# Mutations in a nanobody designed against a YCII-related domain-containing protein

Target, a YCII-related domain-containing protein from Streptosporangiaceae: MRYLVSVIDDKSNPGSTDRQPAISAFNERLIAEGYWVFAGGLADTDAATVIDNRGEQAVFSDGPFVESKEYLAGVWVWEAPDLDVALKLAAEASKVCDRKIEVRPFQ

Starting nanobody, numbered sequentially along the chain: EVQLVESGGGLVQAGGSLGLSCSASGLDFSTYDMGWYRQAPGKQREFVARISIRGRARYADTVKGRFTISRDNAKNTVYLQMNSLKPEDTAVYYCSSDSRIFRNYWGQGTLVTVSS

In silico complex, binder last:
Amino acid sequence: MRYLVSVIDDKSNPGSTDRQPAISAFNERLIAEGYWVFAGGLADTDAATVIDNRGEQAVFSDGPFVESKEYLAGVWVWEAPDLDVALKLAAEASKVCDRKIEVRPFQ
Amino acid sequence: EVQLVESGGGLVQAGGSLGLSCSASGLDFSTYDMGWYRQAPGKQREFVARISIRGRARYADTVKGRFTISRDNAKNTVYLQMNSLKPEDTAVYYCSSDSRIFRNYWGQGTLVTVSS
């Protein structure tokens, strides 16, 4: 099963230490153990555009679709046998990234 | 091959100023958020400043008001202007493509020493 695994960042605490060596080691382990499908960091929310074309005209708005203190900083896609495995990996990911992690199953 | 090369480090007196630069090659520079990190002896590498692809700057609390990050996409270069330097700012300063959860590219670092 595939899971969307989102890394959540906080505008009030942009991170105080470099987590990249730990994140790199974790990604290498995910690849070696067959869980890693995709990973990508996201540009800052000031690069977002919202498009709404449900009406007669398309509306293009700068910024994220909602103003929030928390925002997605990056995502993984994991292939794991079940949710219990995905949640155990996500608990490790949360310590590695020093950030909140959200796990959502694909359907 | 991606390369990030820092320059401008050196010895400076407390209260002084120093400008760092980082030249990037082998990547599509204008599509990367860029950052500066620093590592003092015996400490973990810490965030200093980040500049988004749209030019929005963010700073660590310890450097706000003293440091300014900027970028020149035409020259594939990111800058760190450091003013009102303190001995606590002594560190190796690293340029980075700041991609948070997957492989960042890192420079080799440039040493900044602030003497009292």
């Amino acid at each position: 099963m595939r899971y969307l695994v989102s890394v959540i960042d906080d505008k009030s605490n942009p991170g105080s230490t470099d987590r990249q060596p730990a994140i790199s080691a974790f990604n290498e382990r995910l690849i070696a153990e067959g869980y890693w499908v995709f990973a990508g960091g996201l540009a800052d929310t000031d690069a977002a555009t919202v498009i709404d074309n449900r009406g007669e005209q398309a509306v293009f708005s700068d910024g994220p679709f909602v103003e929030s203190k928390e925002y997605l900083a990056g995502v993984w896609v994991w292939e794991a046998p079940d949710l219990d495995v995905a949640l155990k990996l996500a608990a490790e990911a949360s310590k590695v990234c020093d950030r909140k992690i959200e796990v959502r199953p694909f359907q | 091959e991606v390369q990030l090369v820092e320059s401008g480090g050196g010895l400076v007196q407390a209260g002084g100023s120093l400008g760092l630069s980082c030249s990037a090659s082998g990547l599509d520079f204008s599509t990367y958020d860029m950052g500066w990190y620093r590592q003092a002896p015996g400490k973990q590498r810490e965030f200093v400043a980040r500049i988004s692809i749209r030019g929005r700057a963010r700073y660590a609390d310890t450097v706000k008001g003293r440091f300014t990050i900027s970028r020149d996409n035409a020259k594939n270069t990111v800058y760190l202007q450091m003013n009102s330097l303190k001995p606590e700012d002594t560190a190796v300063y690293y340029c980075s493509s700041d991609s948070r959860i997957f492989r960042n590219y890192w420079g080799q670092g440039t040493l900044v020493t602030v003497s009292s």

All structures and binding effects described here were computed, not measured in a laboratory.

## R54→K, R58→P and N104→W

Combining R54→K and R58→P in CDR2 with N104→W in CDR3 gave a mutant predicted to bind more tightly than the starting nanobody. K54 stayed against target D46 and A47, without arginine's hydrogen bond to the D46 backbone. R58 had formed a salt bridge with target D44 but lay near the like-charged target K11, whereas P58 rested on target P14. W104 traded a hydrogen bond to target Q20 for a broad ring against that residue. Nanobody D33 and F47 also gained contact with target A43 and G15, respectively. Charge relief and nonpolar contact may both have helped, though their contributions were not separated. This mutant became the baseline.

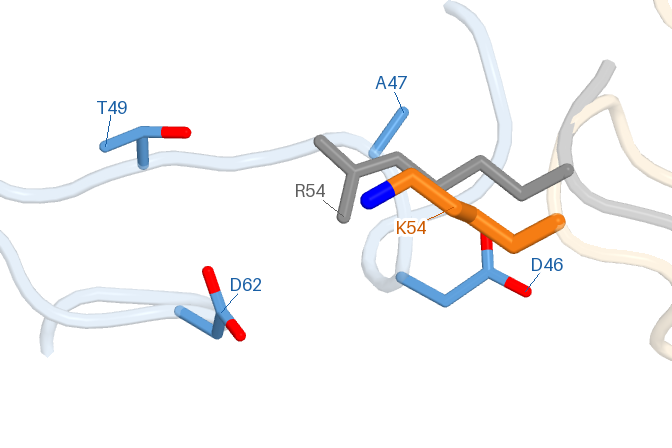
R54→K beside target D46, A47, T49 and D62, with the old side chain gray, the new one orange and target residues blue. Only one of the repeated predictions is pictured each time, with dashes for its possible hydrogen bonds; the text follows the consensus of the predictions, so the two can differ.

## D33→M, K54→R and I101→F

With D33→M, K54→R and I101→F, predicted binding was far weaker, and the nanobody could not be placed reliably. In the baseline, D33 of CDR1 hydrogen-bonded to the backbone of target D44, and I101 of CDR3 touched target V7, A73 and R99. Methionine is a poor hydrogen-bond partner and phenylalanine needs more room, but neither explanation was tested alone.

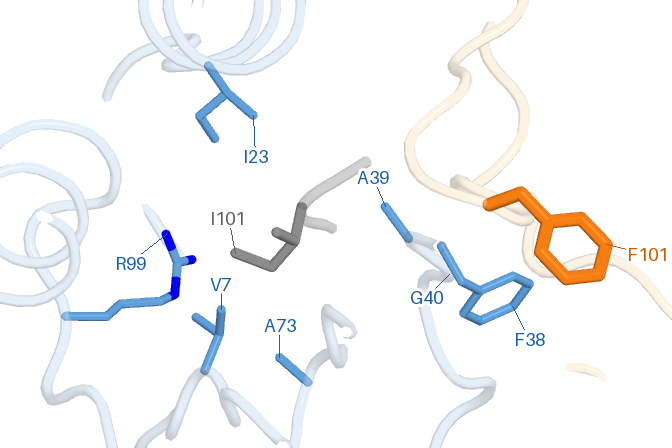
I101→F, laid onto the earlier design's pose, with target V7, I23, F38, A39, G40, A73 and R99.

## K54→R

On its own, K54→R was predicted to bind more weakly. Arginine restored the hydrogen bond to the backbone of target D46 and added a salt bridge to target D62, while nanobody framework residue Y37 lost contact with target D18. That distant loss may have outweighed the local gains. Lysine was retained.

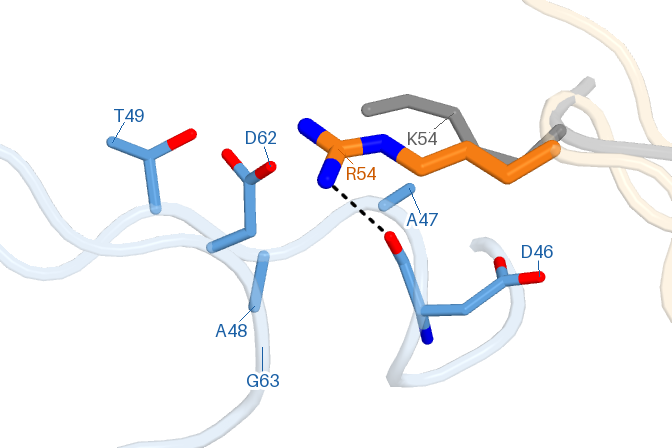
K54→R with target D46, A47, A48, T49, D62 and G63.

## F102→H

The CDR3 mutant F102→H was predicted to bind more tightly and became the baseline. Phenylalanine had touched target I23, A39, G40, G74, V75 and W76, whereas histidine kept only A39. However, the neighboring I101 now lay against target V7, G40, G74, V75 and W76, with a backbone hydrogen bond to target N27, and framework F47 gained contact with target S16. The smaller, more polar ring may have let isoleucine settle into this largely nonpolar patch of strands.

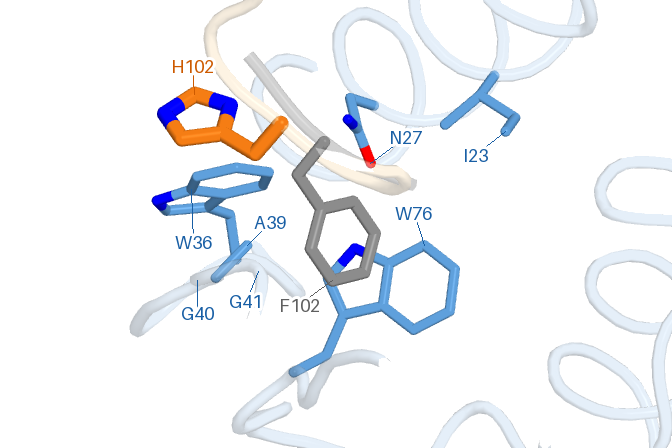
F102→H with target I23, N27, W36, A39, G40, G41 and W76.

## R50→K

R50→K in CDR2 left predicted binding about the same and was not adopted. The shorter lysine only grazed target P14, to whose backbone arginine had hydrogen-bonded. Nanobody R100 gained a salt bridge with target D9, which may have compensated.

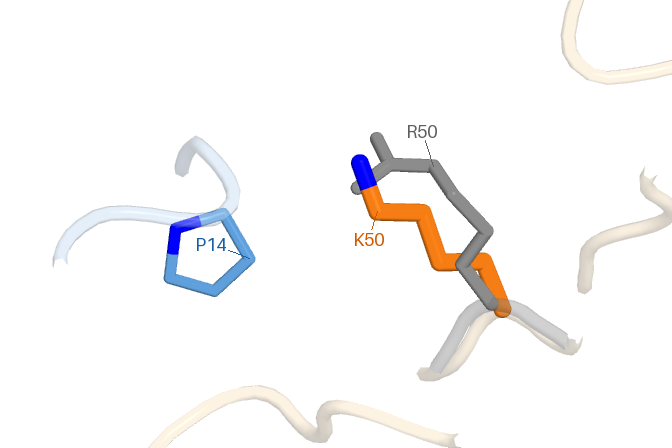
R50→K beside target P14.

## D33→Y, G55→D and I101→T

The mutant carrying D33→Y, G55→D and I101→T was predicted to bind far more weakly, with no dependable binding geometry. It replaced the aspartate bonded to the backbone of target D44, introduced a negative charge in CDR2 near target D46, and put a smaller, polar side chain at the nonpolar patch. Any of these could have been responsible.

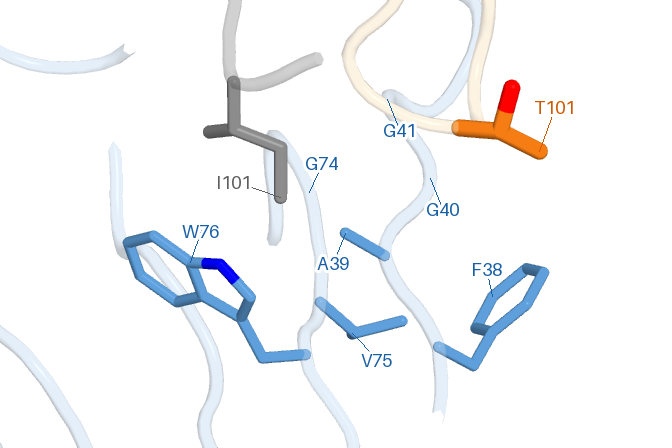
I101→T, laid onto the earlier design's pose, with target F38, A39, G40, G41, G74, V75 and W76.

## R100→P

Predicted binding became far weaker with R100→P in CDR3. Arginine had made only marginal contact with target D9, I23, L42, Y71 and A73. Proline sat against A73, and nanobody Y37 lost target D18. Besides removing a positive charge near D9, proline may have constrained the backbone next to I101.

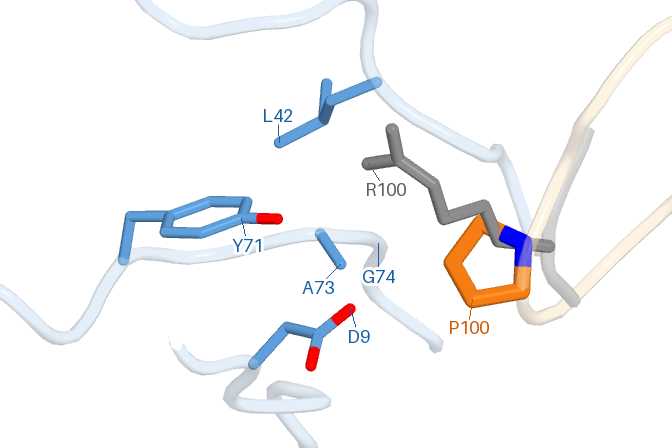
R100→P with target D9, L42, Y71, A73 and G74.

## R100→N

R100→N was also predicted to bind more weakly. Asparagine touched target A73 and hydrogen-bonded to its backbone, but this closer contact apparently did not make up for arginine's reach and charge.

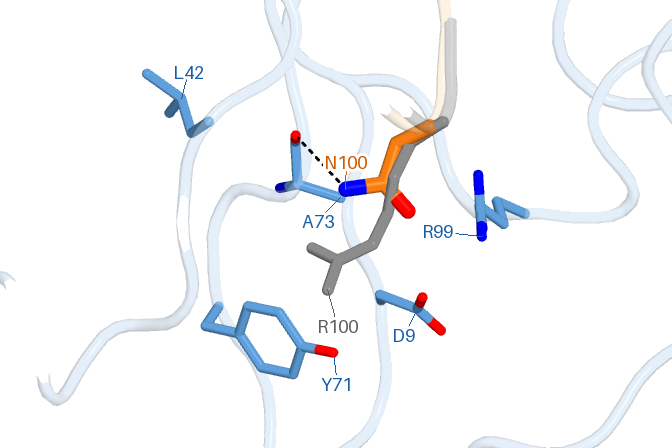
R100→N with target D9, L42, Y71, A73 and R99.

## R100→V

For R100→V, the prediction was again weaker binding. Valine made nonpolar contact with target V7 and A73, while framework Y37 and W106 both lost target D18. Since all the shorter, neutral replacements fell short, a long cationic side chain seemed to suit this site despite its loose contacts. R100 stayed in the baseline.

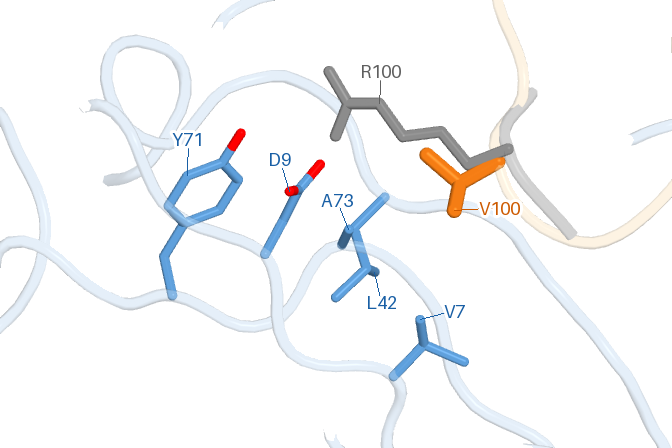
R100→V with target V7, D9, L42, Y71 and A73.

## Y59→G

Y59→G in CDR2 was predicted to bind about as tightly as the baseline and was not carried forward. Tyrosine and glycine alike only skimmed target P14, suggesting that the ring contributed little to the interface.

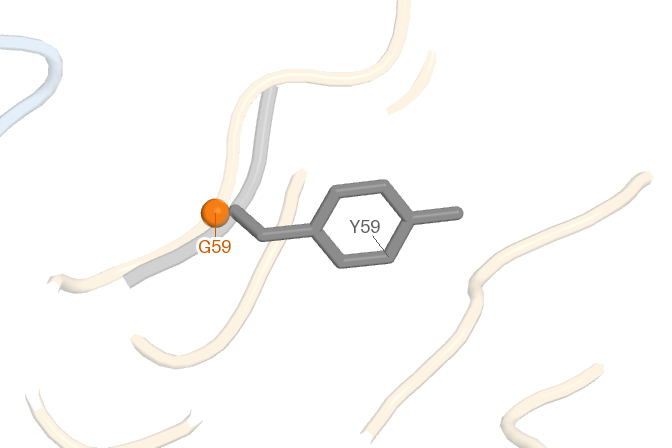
Y59→G, with no target residue close enough to be drawn.

## R56→K

The CDR2 mutant R56→K was predicted to bind more weakly. Arginine had formed a salt bridge with target D44, whereas lysine merely brushed D44 and D46. Charge alone thus appeared insufficient, and the reach and hydrogen-bonding geometry of the guanidinium group probably mattered.

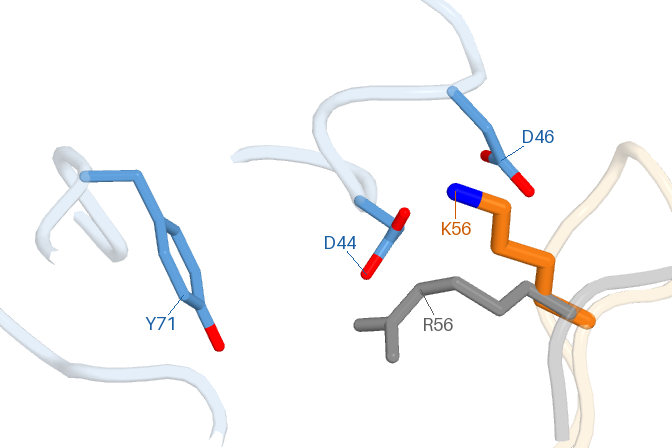
R56→K with target D44, D46 and Y71.

## G55→Q, S99→R and I101→W

Together, G55→Q, S99→R and I101→W made predicted binding far weaker and left the nanobody's position uncertain. Nanobody G55 and S99 had been in slight contact with target D46 and G41, respectively, while I101 occupied the strand patch. Every replacement was larger, so crowding was plausible, though it could not be traced to one site.

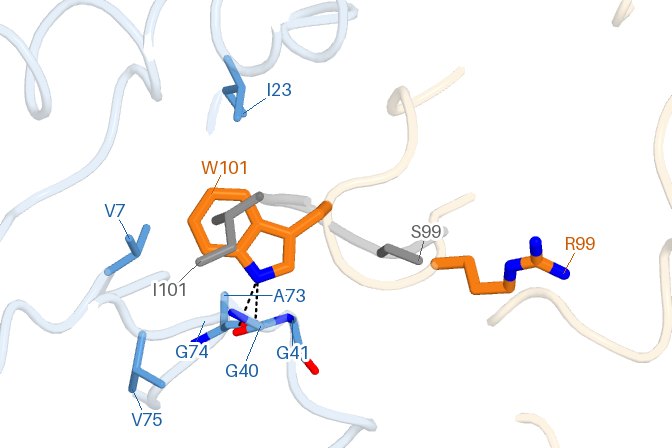
I101→W and S99→R with target V7, I23, G40, G41, A73, G74 and V75.

## R56→K, P58→Y and W104→N

A mutant with R56→K, P58→Y and W104→N was predicted to bind far more weakly, and no reliable complex emerged. R56→K had already been unfavorable alone. The larger decline suggested a further cost from replacing proline at target P14, removing tryptophan from the helix residues Q20 and I23 of the target, or both.

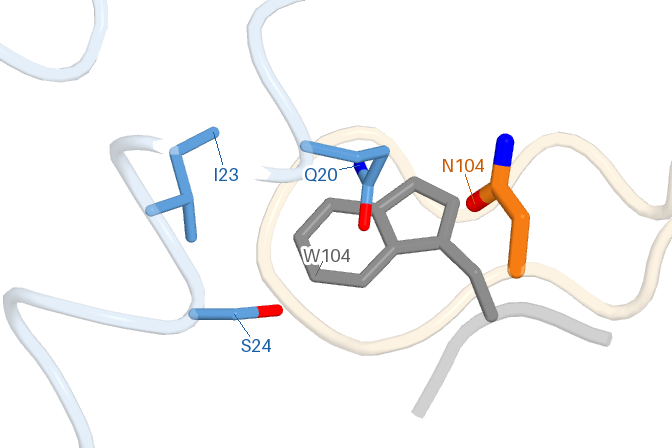
W104→N with target Q20, I23 and S24.

## S99→L, I101→Q and H102→V

The CDR3 mutations S99→L, I101→Q and H102→V led to far weaker predicted binding, without a trustworthy placement. They added bulk near target G41, brought an amide to the nonpolar patch and removed the ring that had touched target A39. The loop's fit was probably disturbed, but the individual effects remained unknown.

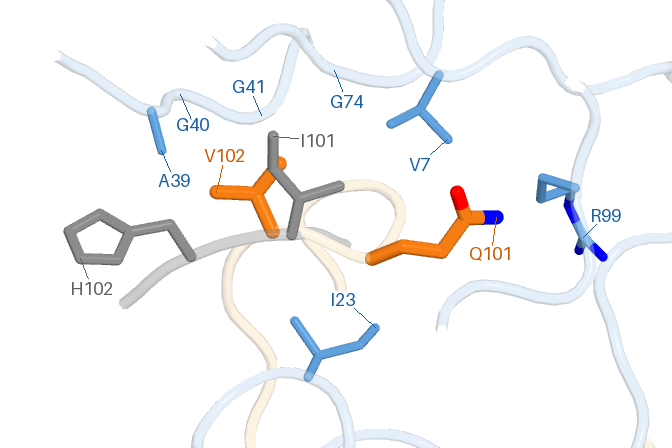
I101→Q and H102→V with target V7, I23, A39, G40, G41, G74 and R99.

## R56→Y, P58→I and Y59→F

Changing CDR2 by R56→Y, P58→I and Y59→F gave weaker predicted binding. Y56 lost the salt bridge with target D44 and only approached D46. I58 preserved contact with target P14, F59 made no persistent contact, and framework F47 lost target G15. The missing salt bridge was a likely contributor, given the result for lysine at that position.

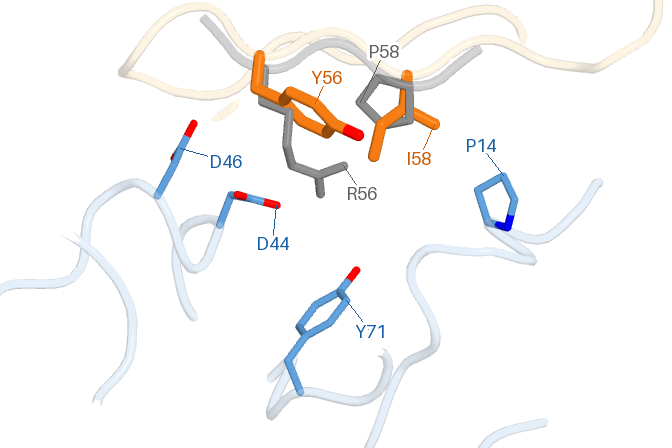
R56→Y and P58→I with target P14, D44, D46 and Y71.

## R56→I

R56→I was predicted to bind far more weakly. Isoleucine could not pair with target D44 and made only glancing contact with D46. The larger penalty than for lysine was consistent with losing both the salt bridge and the positive charge beside these acidic residues.

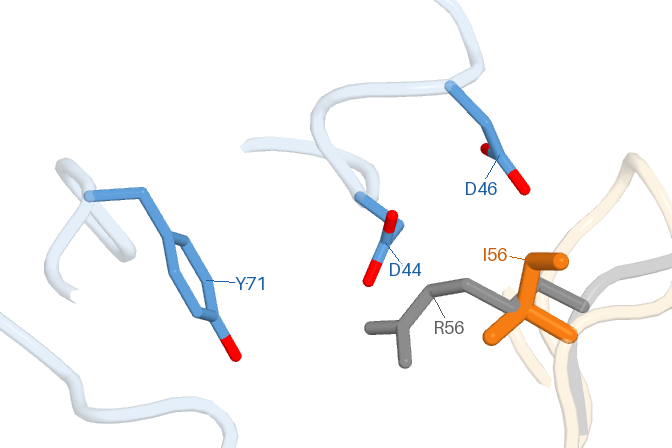
R56→I with target D44, D46 and Y71.

## Y32→R

With Y32→R in CDR1, the nanobody was predicted to bind more tightly, and this mutant became the baseline. Neither side chain touched the target consistently, and the adjacent D33 lost its contact with target A43. The contacts did not explain the gain, although added positive charge may have suited the acidic binding site.

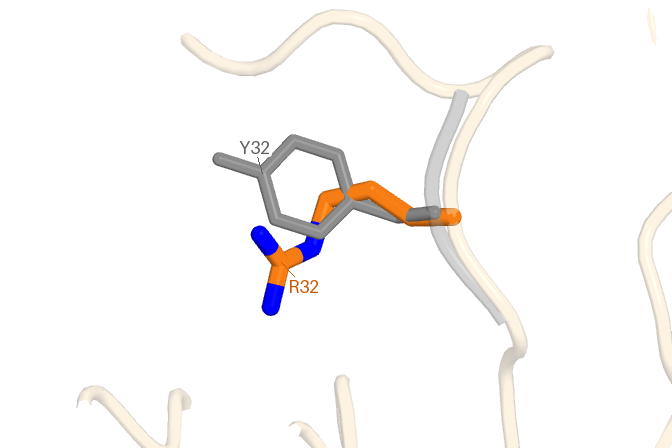
Y32→R, with no target residue close enough to be drawn.

## D33→M, K54→H and Y59→F

The combination of D33→M, K54→H and Y59→F was predicted to bind far more weakly and yielded no credible arrangement on the target. In this baseline, D33 and K54 hydrogen-bonded to the backbones of target D44 and D46, respectively, while Y59 was peripheral. Disrupting either bond could have contributed. The baseline was kept.

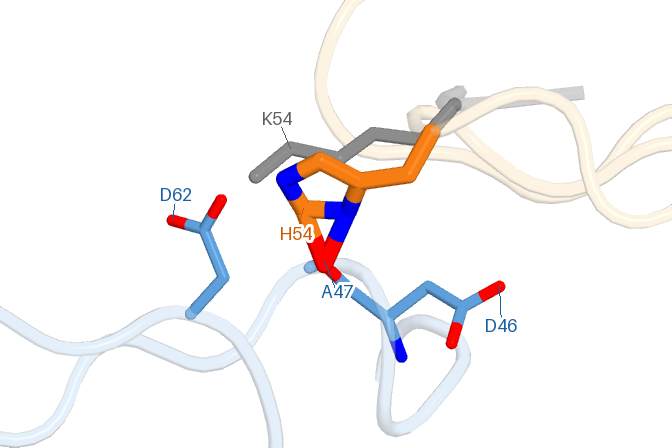
K54→H with target D46, A47 and D62.

## Final design

The best design carried Y32→R, R54→K, R58→P, F102→H and N104→W. It was predicted to bind far more tightly than the starting nanobody, with a confidently modelled interface.

Final sequence: EVQLVESGGGLVQAGGSLGLSCSASGLDFSTRDMGWYRQAPGKQREFVARISIKGRAPYADTVKGRFTISRDNAKNTVYLQMNSLKPEDTAVYYCSSDSRIHRWYWGQGTLVTVSS

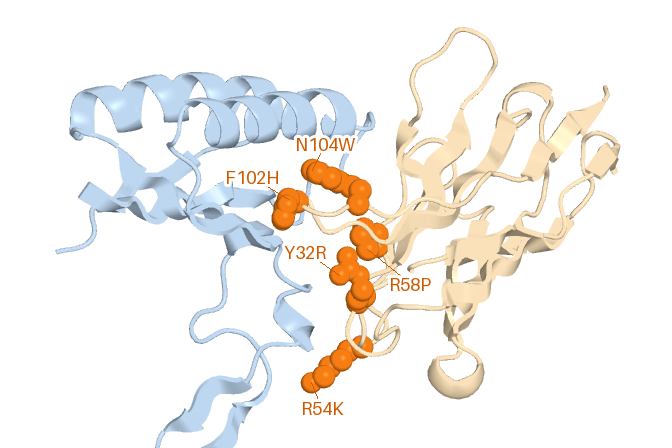
The final complex, with the target pale blue, the nanobody pale orange and side chains that differ from the start as orange spheres.

## What the predictions favored

At the target's strands, the predictions favored a compact hydrophobic residue, nanobody I101, against V7, G40, G74, V75 and W76. Beside it, histidine outperformed phenylalanine at position 102, finally touching target W36 and A39 and hydrogen-bonding to the A39 backbone. Position 100 preferred arginine to the short, neutral residues tried, and the large ring of W104 covered target Q20 and I23.

Around target D44 and D46, the favored arrangement was arginine at position 56 for the salt bridge, lysine rather than arginine at 54, and hydrogen bonds from D33 and S52. Along the target loop from P14 to D18, P58 and R50 met P14, F47 lay along P14 to S16, and framework Y37, R45 and W106 gathered around D18. Positions 50 and 59 tolerated lysine and glycine, respectively, and arginine helped at 32 without direct contact.

The predictions argued against replacing R56 or R100, especially with isoleucine and proline, respectively, and several mutants with weaker predicted binding had lost contact with target D18. Every mutant altering D33 or I101 lacked a reliable placement, although those changes always came with others. An added hydrogen bond or salt bridge was not enough in itself, and the predictions favored keeping CDR2, CDR3 and the framework seated together.